Designing an antibody against a DUF2158 domain-containing protein

The target is a DUF2158 domain-containing protein from Gammaproteobacteria: MIEIGRIGLIESGDEIGCQVKVVNDSENTDGFLILTGKNLRDPKVEAFDGWVENEKELSGYFEESKWVIKWL

The starting antibody Fv, numbered sequentially along each chain: VH: QVQLLQSGAELVRPGASVTLSCKASGYGLTSYDIHWVKQTPVRGLDWIGAFNPFRGTSASNQKVKGRAILTADKSSSTAYMELRSLTSEDSAVYYCTRGHGSKILAVWGTGTTVTVSS VL: DVLMTQTPLSLPVSLGGQASISCRSSQSLVDSDGDNYLEWYLQKPGQSPKLLIYKASNRDSGVPDRFSGSGSGTDFTLKISRVETEDLGVYYCFQSLHSPPTFGGGTKLEIK

Backbone model:
């Protein structure tokens, strides 16, 4: 369902039309980063960082965002 | 589903302290900052500060510096604000709020009315 | 602190009419990527505030499309078409680009 490390396109929900990427950040924060932005491959385009502690909270974040994602 | 339930009304004397609670349900408390916002009829809404439950760090508005102490207890999923040295200017409704992604104050608590009177 | 000035302070409107609320900031609210850190909130009588608009123009989930936000930099507008009784209350703008985050003084939408 949630594809860790892959870029997805937000097809509905919050930030529709933006991209999303989930990064396992266990080496630094022991959680997951949730990056969203217009083009996550371009470092000049700003991405918002969300953070969640574990996979349960990651699923909750996606549910609260009401996201339907097409993983690229 | 995500809810922030705040403690009941407080009637306190000038010079005292009060501790307000904000119980989070439907999500893990440590994953999001908790903000506190003050509301009076005259000044409307004023941001007081925020607390990061994961890192244990806080930031606060200089208007209340030294008097507002923001904490949380992960085991009870509850955030707290202690406000010290109360004056009549502190009589207000106090809200806790939580962000979500780009939405800074996405979820609002039920509010706690604090009345400071002699 | 960034000063957020809302006008008007009170806005009487007919049911079914249109309302326009202005918010002006003392500093630019746009970041380097072109995003405006301006939000709009509605507080209905007896309730907590609720988010309507984030990033100046995006509606929160469940907010009717008769609410629209616009503007950039220092000048922002919230427009409400076909005003209904559930739209009555106090509207606040809010900026979060500059610390501390600050609210506008509020605009009370009421029936004339």

Every structure and binding effect here is a computed prediction, not a measurement.

1. If heavy His100Lys and light Asp33Asn were adopted, would they be worth keeping? No, predicted binding declines. Lys100 keeps histidine's contacts with target Tyr61, Glu64 and Ser65 and adds a salt bridge to target Asp14, while Asn33 removes a negative charge near target Glu46. These favorable-looking contacts do not explain the decline, and the starting design remains the incumbent.

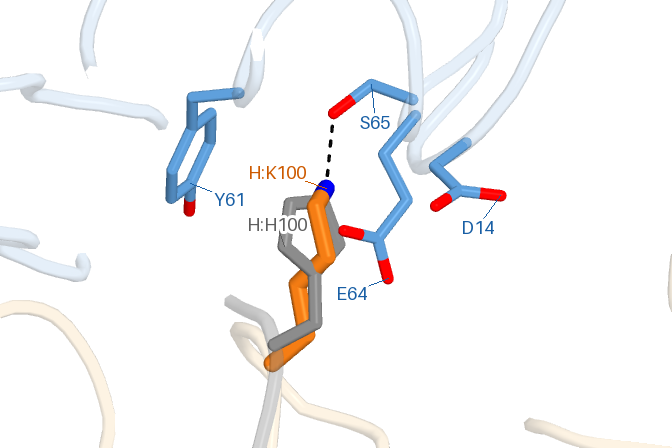
Heavy His100Lys near target Asp14, Tyr61, Glu64 and Ser65, with the old side chain gray, the new one orange and target residues blue. The close-ups each come from a single predicted structure, whose polar contacts are dashed; only those that persist from model to model count as bonds in the text.

2. Suppose we swap in heavy His100Phe with light Asp33Asn. Is that an upgrade? No, the prediction is more of a wash, so the incumbent stays. Phe100 rests against target Tyr61, Glu64 and Ser65 but loses the hydrogen bond to Ser65. Since the first variant shares the light edit, this site appears to prefer a ring to lysine.

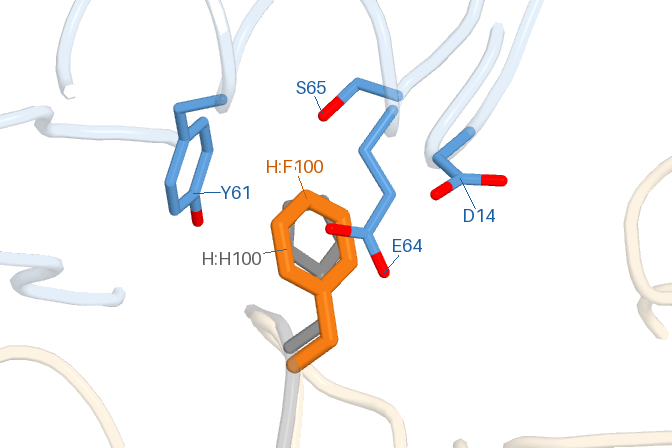
Heavy His100Phe beside target Asp14, Tyr61, Glu64 and Ser65.

3. Before we order heavy Tyr32Thr with heavy Lys103Arg, do they hurt binding? Yes, predicted binding suffers badly. The incumbent's Tyr32 lies against target Tyr61, and its Lys103 pairs with target Asp14. Threonine lacks the ring and arginine reshapes the charged tip, but with no reliable pose, neither can be singled out.

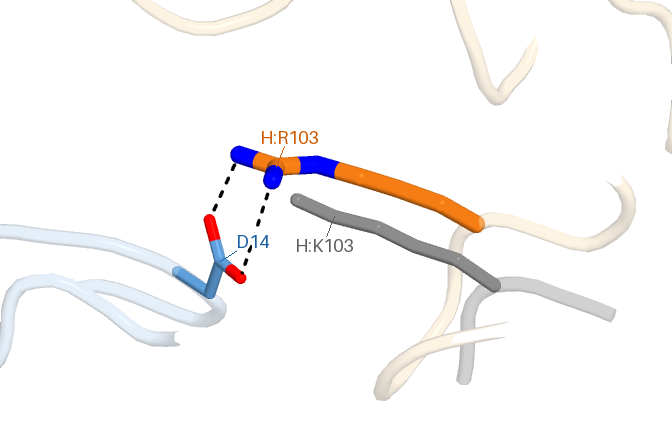
Heavy Lys103Arg with target Asp14.

4. Would heavy His100Leu and light Ser99Leu, both in third CDR loops, be worth keeping? No, predicted binding falls sharply, and the complex cannot be modeled with confidence. Leucine offers neither histidine's ring nor its hydrogen bond to target Ser65. Light Ser99 has no consistent target contact, though replacing it could disturb its loop.

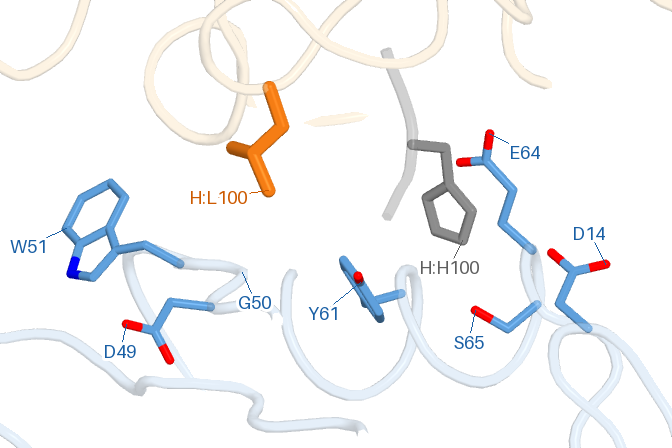
Heavy His100Leu laid onto the incumbent's pose, near target Asp14, Tyr61, Glu64 and Ser65.

5. Is heavy Gly28Ile with heavy Arg98Ala an upgrade? No, it is a large predicted downgrade, with no dependable pose. Gly28 hydrogen-bonds through its backbone to target Glu57, and Arg98 forms a salt bridge with target Glu64. Alanine cannot supply that charge, a plausible cost, although the added bulk at 28 may also matter.

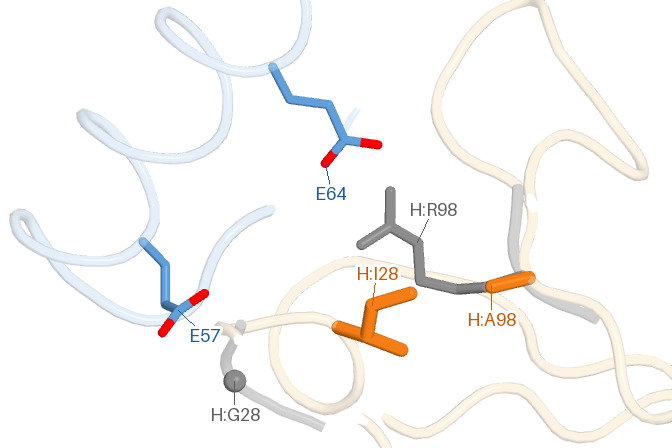
Heavy Gly28Ile and Arg98Ala laid onto the incumbent's pose, with target Glu57 and Glu64.

6. Do heavy Gly28Arg and Ser31Arg hurt binding? Yes, severely in the prediction, which leaves the pose uncertain. The original small residues sit against target Glu57, Val52 and the Glu53 backbone. Positive charge might suit this acidic patch, but perhaps two long side chains cannot fit.

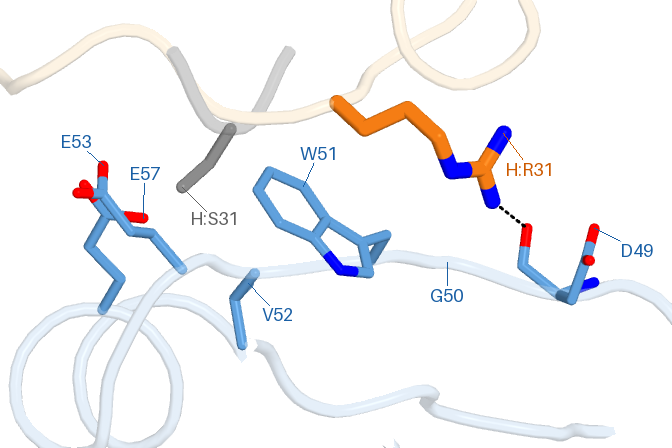
Heavy Ser31Arg near target Trp51, Val52, Glu53 and Glu57.

7. If heavy Thr30Phe and Phe54Trp were adopted, would they be worth keeping? Yes, predicted binding improves, making this variant the incumbent. Position 30 trades a hydrogen bond to target Glu53 for a glancing contact with target Trp51, while Trp54 in CDR-H2 still lies against target Thr29 and Trp51. More aromatic surface around Trp51 may help, but the credit belongs to the pair.

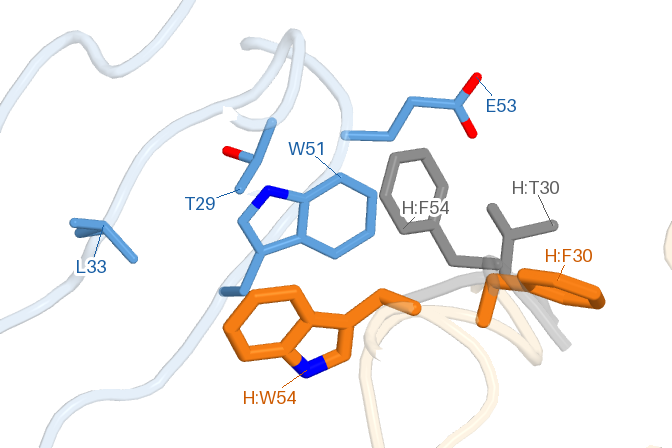
Heavy Phe54Trp and Thr30Phe with target Thr29, Leu33, Trp51 and Glu53.

8. Suppose we swap in heavy Arg98His and light Lys55His. Is that an upgrade? No, a steep downgrade is predicted, without a trustworthy pose. The original residues form salt bridges to target Glu64 and Glu15, respectively. Histidine is shorter and mostly uncharged, so it probably sustains neither.

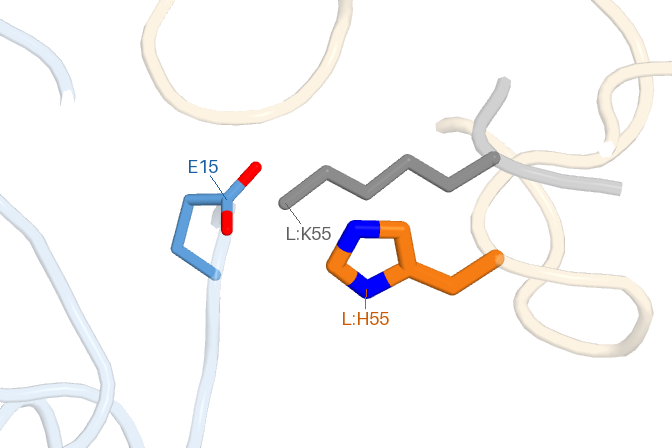
Light Lys55His with target Glu15.

9. Before we order heavy Ser31Asn, does it hurt binding? No, it is predicted to help, and it joins the incumbent. Serine touches target Trp51 and Val52 and hydrogen-bonds to Glu57. Asparagine keeps the Glu57 bond and engages the Trp51 backbone through both its side chain and its own backbone, which likely anchors CDR-H1 to that target strand. Heavy Phe30, Tyr32 and Trp54 also gain contacts, while heavy His100 and light Asp33 lose some.

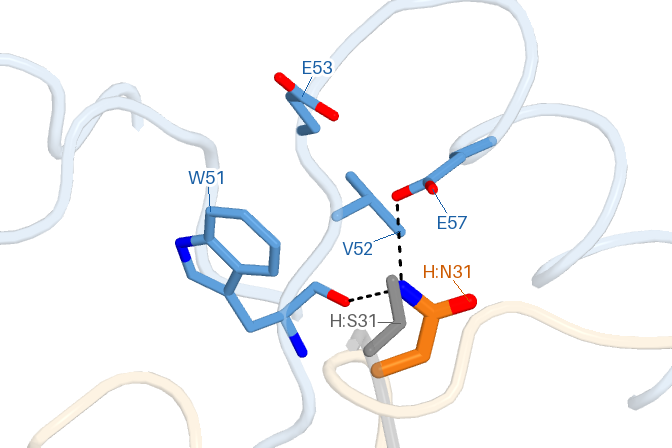
Heavy Ser31Asn beside target Trp51, Val52, Glu53 and Glu57.

10. Would heavy Tyr32Asn and His100Asn be worth keeping? No, predicted binding drops heavily, and no convincing pose emerges. In the incumbent, these two rings meet the target's helical face at Tyr61, Glu64 and Ser65. Asparagine can hydrogen-bond, but probably covers too little of that surface.

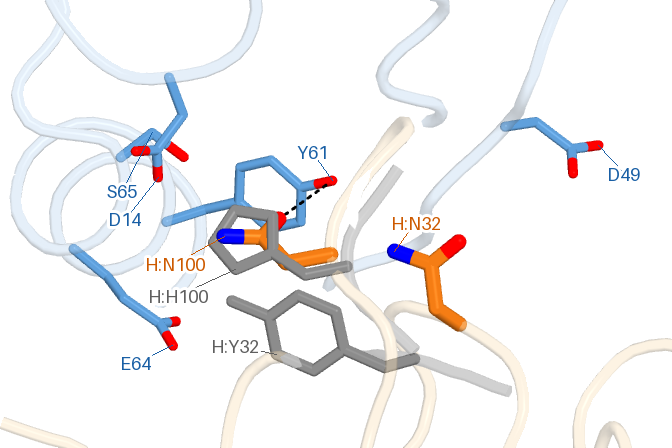
Heavy His100Asn and Tyr32Asn near target Tyr61, Glu64 and Ser65.

11. Is the framework edit light Tyr54Phe an upgrade? No, it is a predicted downgrade. Tyrosine hydrogen-bonds to the backbone of target Glu15, whereas phenylalanine only grazes that residue. The edit removes nothing but the hydroxyl, so that bond seems to matter.

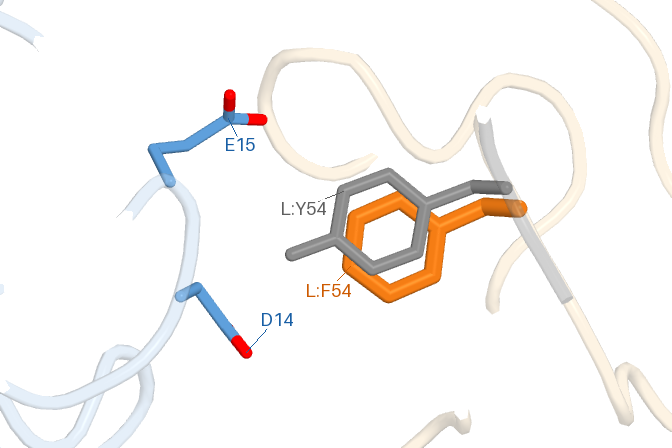
Light Tyr54Phe with target Asp14 and Glu15.

12. Do heavy Gly28Asp and Tyr32Pro hurt binding? Yes, predicted binding suffers greatly, and the pose is unresolved. Aspartate would bring negative charge toward target Glu57, which glycine only brushes. Proline lacks the ring and hydroxyl that Tyr32 presents to target Tyr61 and Glu64. Either could be responsible.

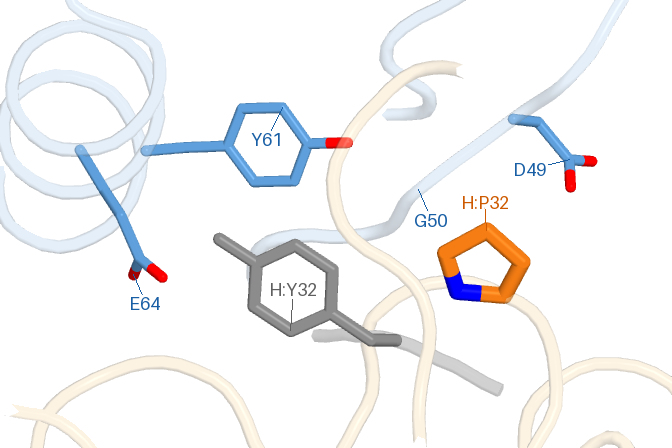
Heavy Tyr32Pro laid onto the incumbent's pose, near target Tyr61 and Glu64.

13. If heavy Ser102Thr and light Asp35Arg were adopted, would they be worth keeping? No, predicted binding declines. Thr102 keeps serine's contact with target Phe48 and its side-chain bond to Glu15, but loses the backbone bond to Glu15. Light position 35 switches salt-bridge partners from target Lys38 to Glu15. Heavy Asn31 also lets go of the target's Trp51 backbone, suggesting that the pose shifts.

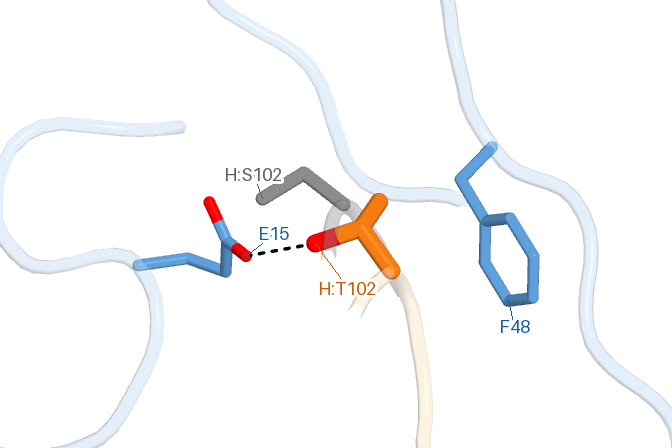
Heavy Ser102Thr with target Glu15 and Phe48.

14. Suppose we swap in heavy Asn31Ser and light Asp35Asn. Is that an upgrade? No, the predicted downgrade is large. Serine returns to target Val52 and Glu53, abandoning the bonds to Trp51 and Glu57, and neutral Asn35 cannot keep the salt bridge to target Lys38. The reversion undoes an earlier gain, and the lost charge may add to the cost.

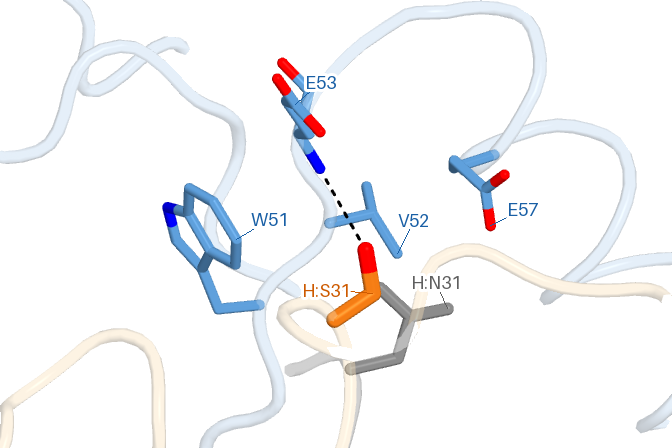
Heavy Asn31Ser beside target Trp51, Val52, Glu53 and Glu57.

15. Before we order light Tyr54Arg, does it hurt binding? Yes, predicted binding suffers markedly. Despite the nearby acids, arginine finds no lasting target contact, and tyrosine's bond to the target's Glu15 backbone disappears. Heavy Tyr32 and His100 also lose contacts with target Glu64. As with phenylalanine, the result suggests that this site needs a well-placed hydroxyl.

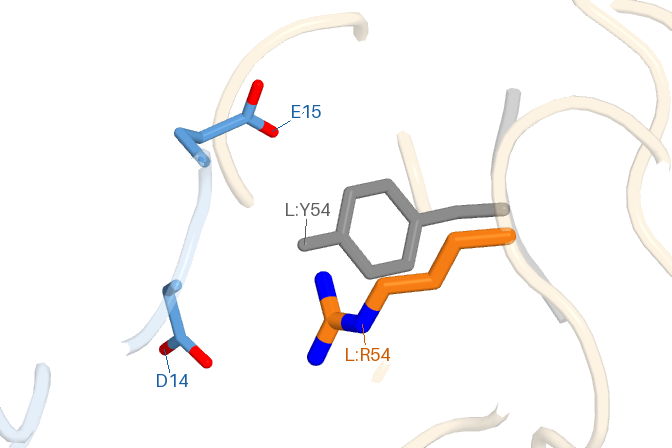
Light Tyr54Arg with target Asp14 and Glu15.

16. Would heavy Asn31Ala and Lys103Arg be worth keeping? No, predicted binding falls a long way, with no credible pose. Alanine lacks the amide that bonds to target Trp51 and Glu57, and arginine may fit target Asp14 differently from lysine. Both Arg103 variants fare poorly, but each carries a second suspect.

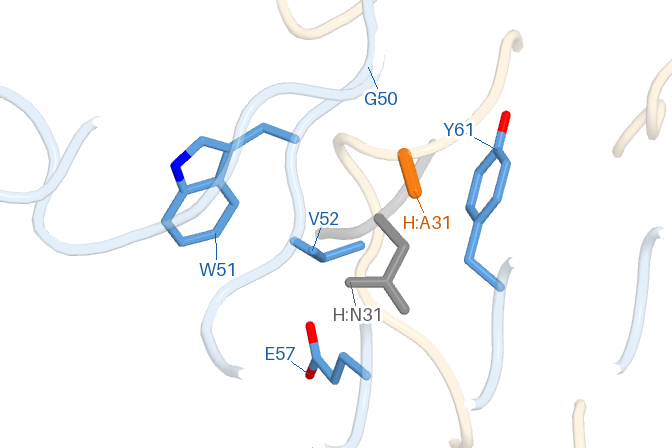
Heavy Asn31Ala near target Trp51, Val52 and Glu57.

17. Is heavy Gly28Pro with heavy Asp33Tyr an upgrade? Yes, a large predicted upgrade, and both edits enter the incumbent. Proline sits against target Glu57, which glycine hardly reaches, and may stiffen CDR-H1. Tyrosine replaces an acid that has no stable target contact, leaning on target Asp49 and hydrogen-bonding to it. Both changes look useful, though their shares are unknown.

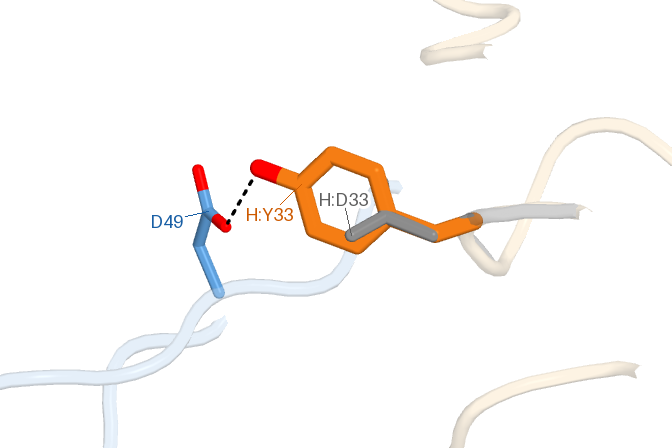
Heavy Asp33Tyr with target Asp49.

18. Do heavy Tyr27Glu and Trp54Tyr hurt binding? Yes, predicted binding suffers badly, so the incumbent stands. Glu27 puts a negative charge near target Glu64, which tyrosine only skims. Trp54 spans target Leu33, Asp49, Gly50 and Trp51, but the smaller tyrosine reaches only Trp51. Repulsion and lost packing probably combine, and heavy Phe30, Asn31 and Tyr32 lose contacts too.

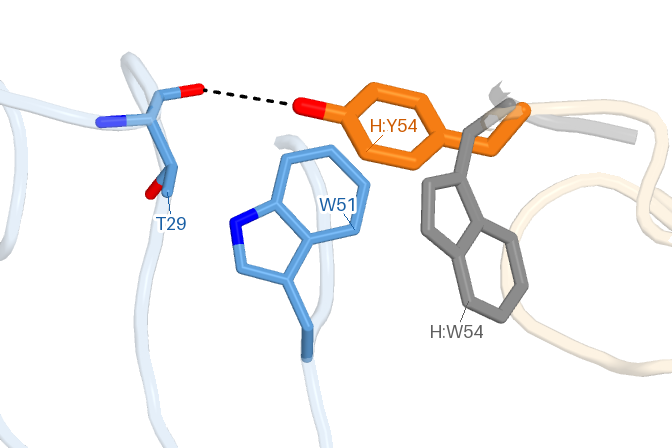
Heavy Trp54Tyr with target Thr29 and Trp51, the incumbent laid onto the variant's pose.

The best design is variant 17, which carries heavy Gly28Pro, Thr30Phe, Ser31Asn, Asp33Tyr and Phe54Trp. It has a confidently modeled interface and is predicted to bind far better than the start.

Its sequence is: VH: QVQLLQSGAELVRPGASVTLSCKASGYPLFNYYIHWVKQTPVRGLDWIGAFNPWRGTSASNQKVKGRAILTADKSSSTAYMELRSLTSEDSAVYYCTRGHGSKILAVWGTGTTVTVSS VL: DVLMTQTPLSLPVSLGGQASISCRSSQSLVDSDGDNYLEWYLQKPGQSPKLLIYKASNRDSGVPDRFSGSGSGTDFTLKISRVETEDLGVYYCFQSLHSPPTFGGGTKLEIK

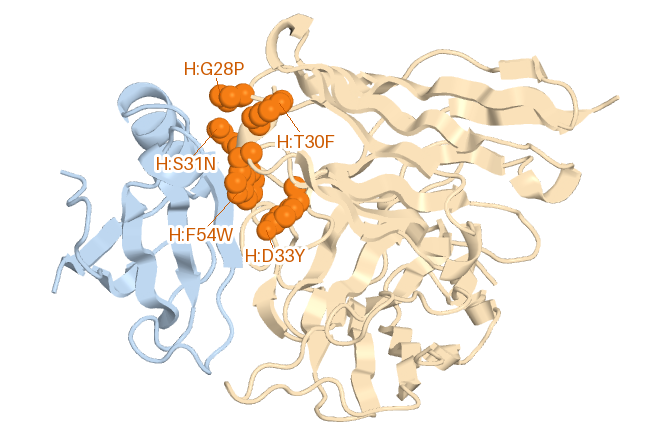
The final complex, with the target pale blue, the binder pale orange and side chains that differ from the start as orange spheres.

What does this target want from a binder? Along its strand from Asp49 to Trp51, the predictions favor aromatics at heavy 30, 33 and 54, and asparagine at heavy 31 to bond with the backbone. On its helical face, they favor proline at heavy 28, tyrosine at heavy 32, a ring at heavy 100 and arginine at heavy 98 opposite Glu64. Around target Asp14 and Glu15, they favor keeping heavy Lys103, heavy Ser102 and light Tyr54, with light Asp35 facing target Lys38.

The clearest support is for heavy Asn31 and light Tyr54, each tested by single edits; the rest relies on paired edits and modeled contacts. The predictions argue against shrinking the interface rings, removing salt bridges, placing acids near target Glu57 or Glu64, and adding positive charge merely because the target is acidic.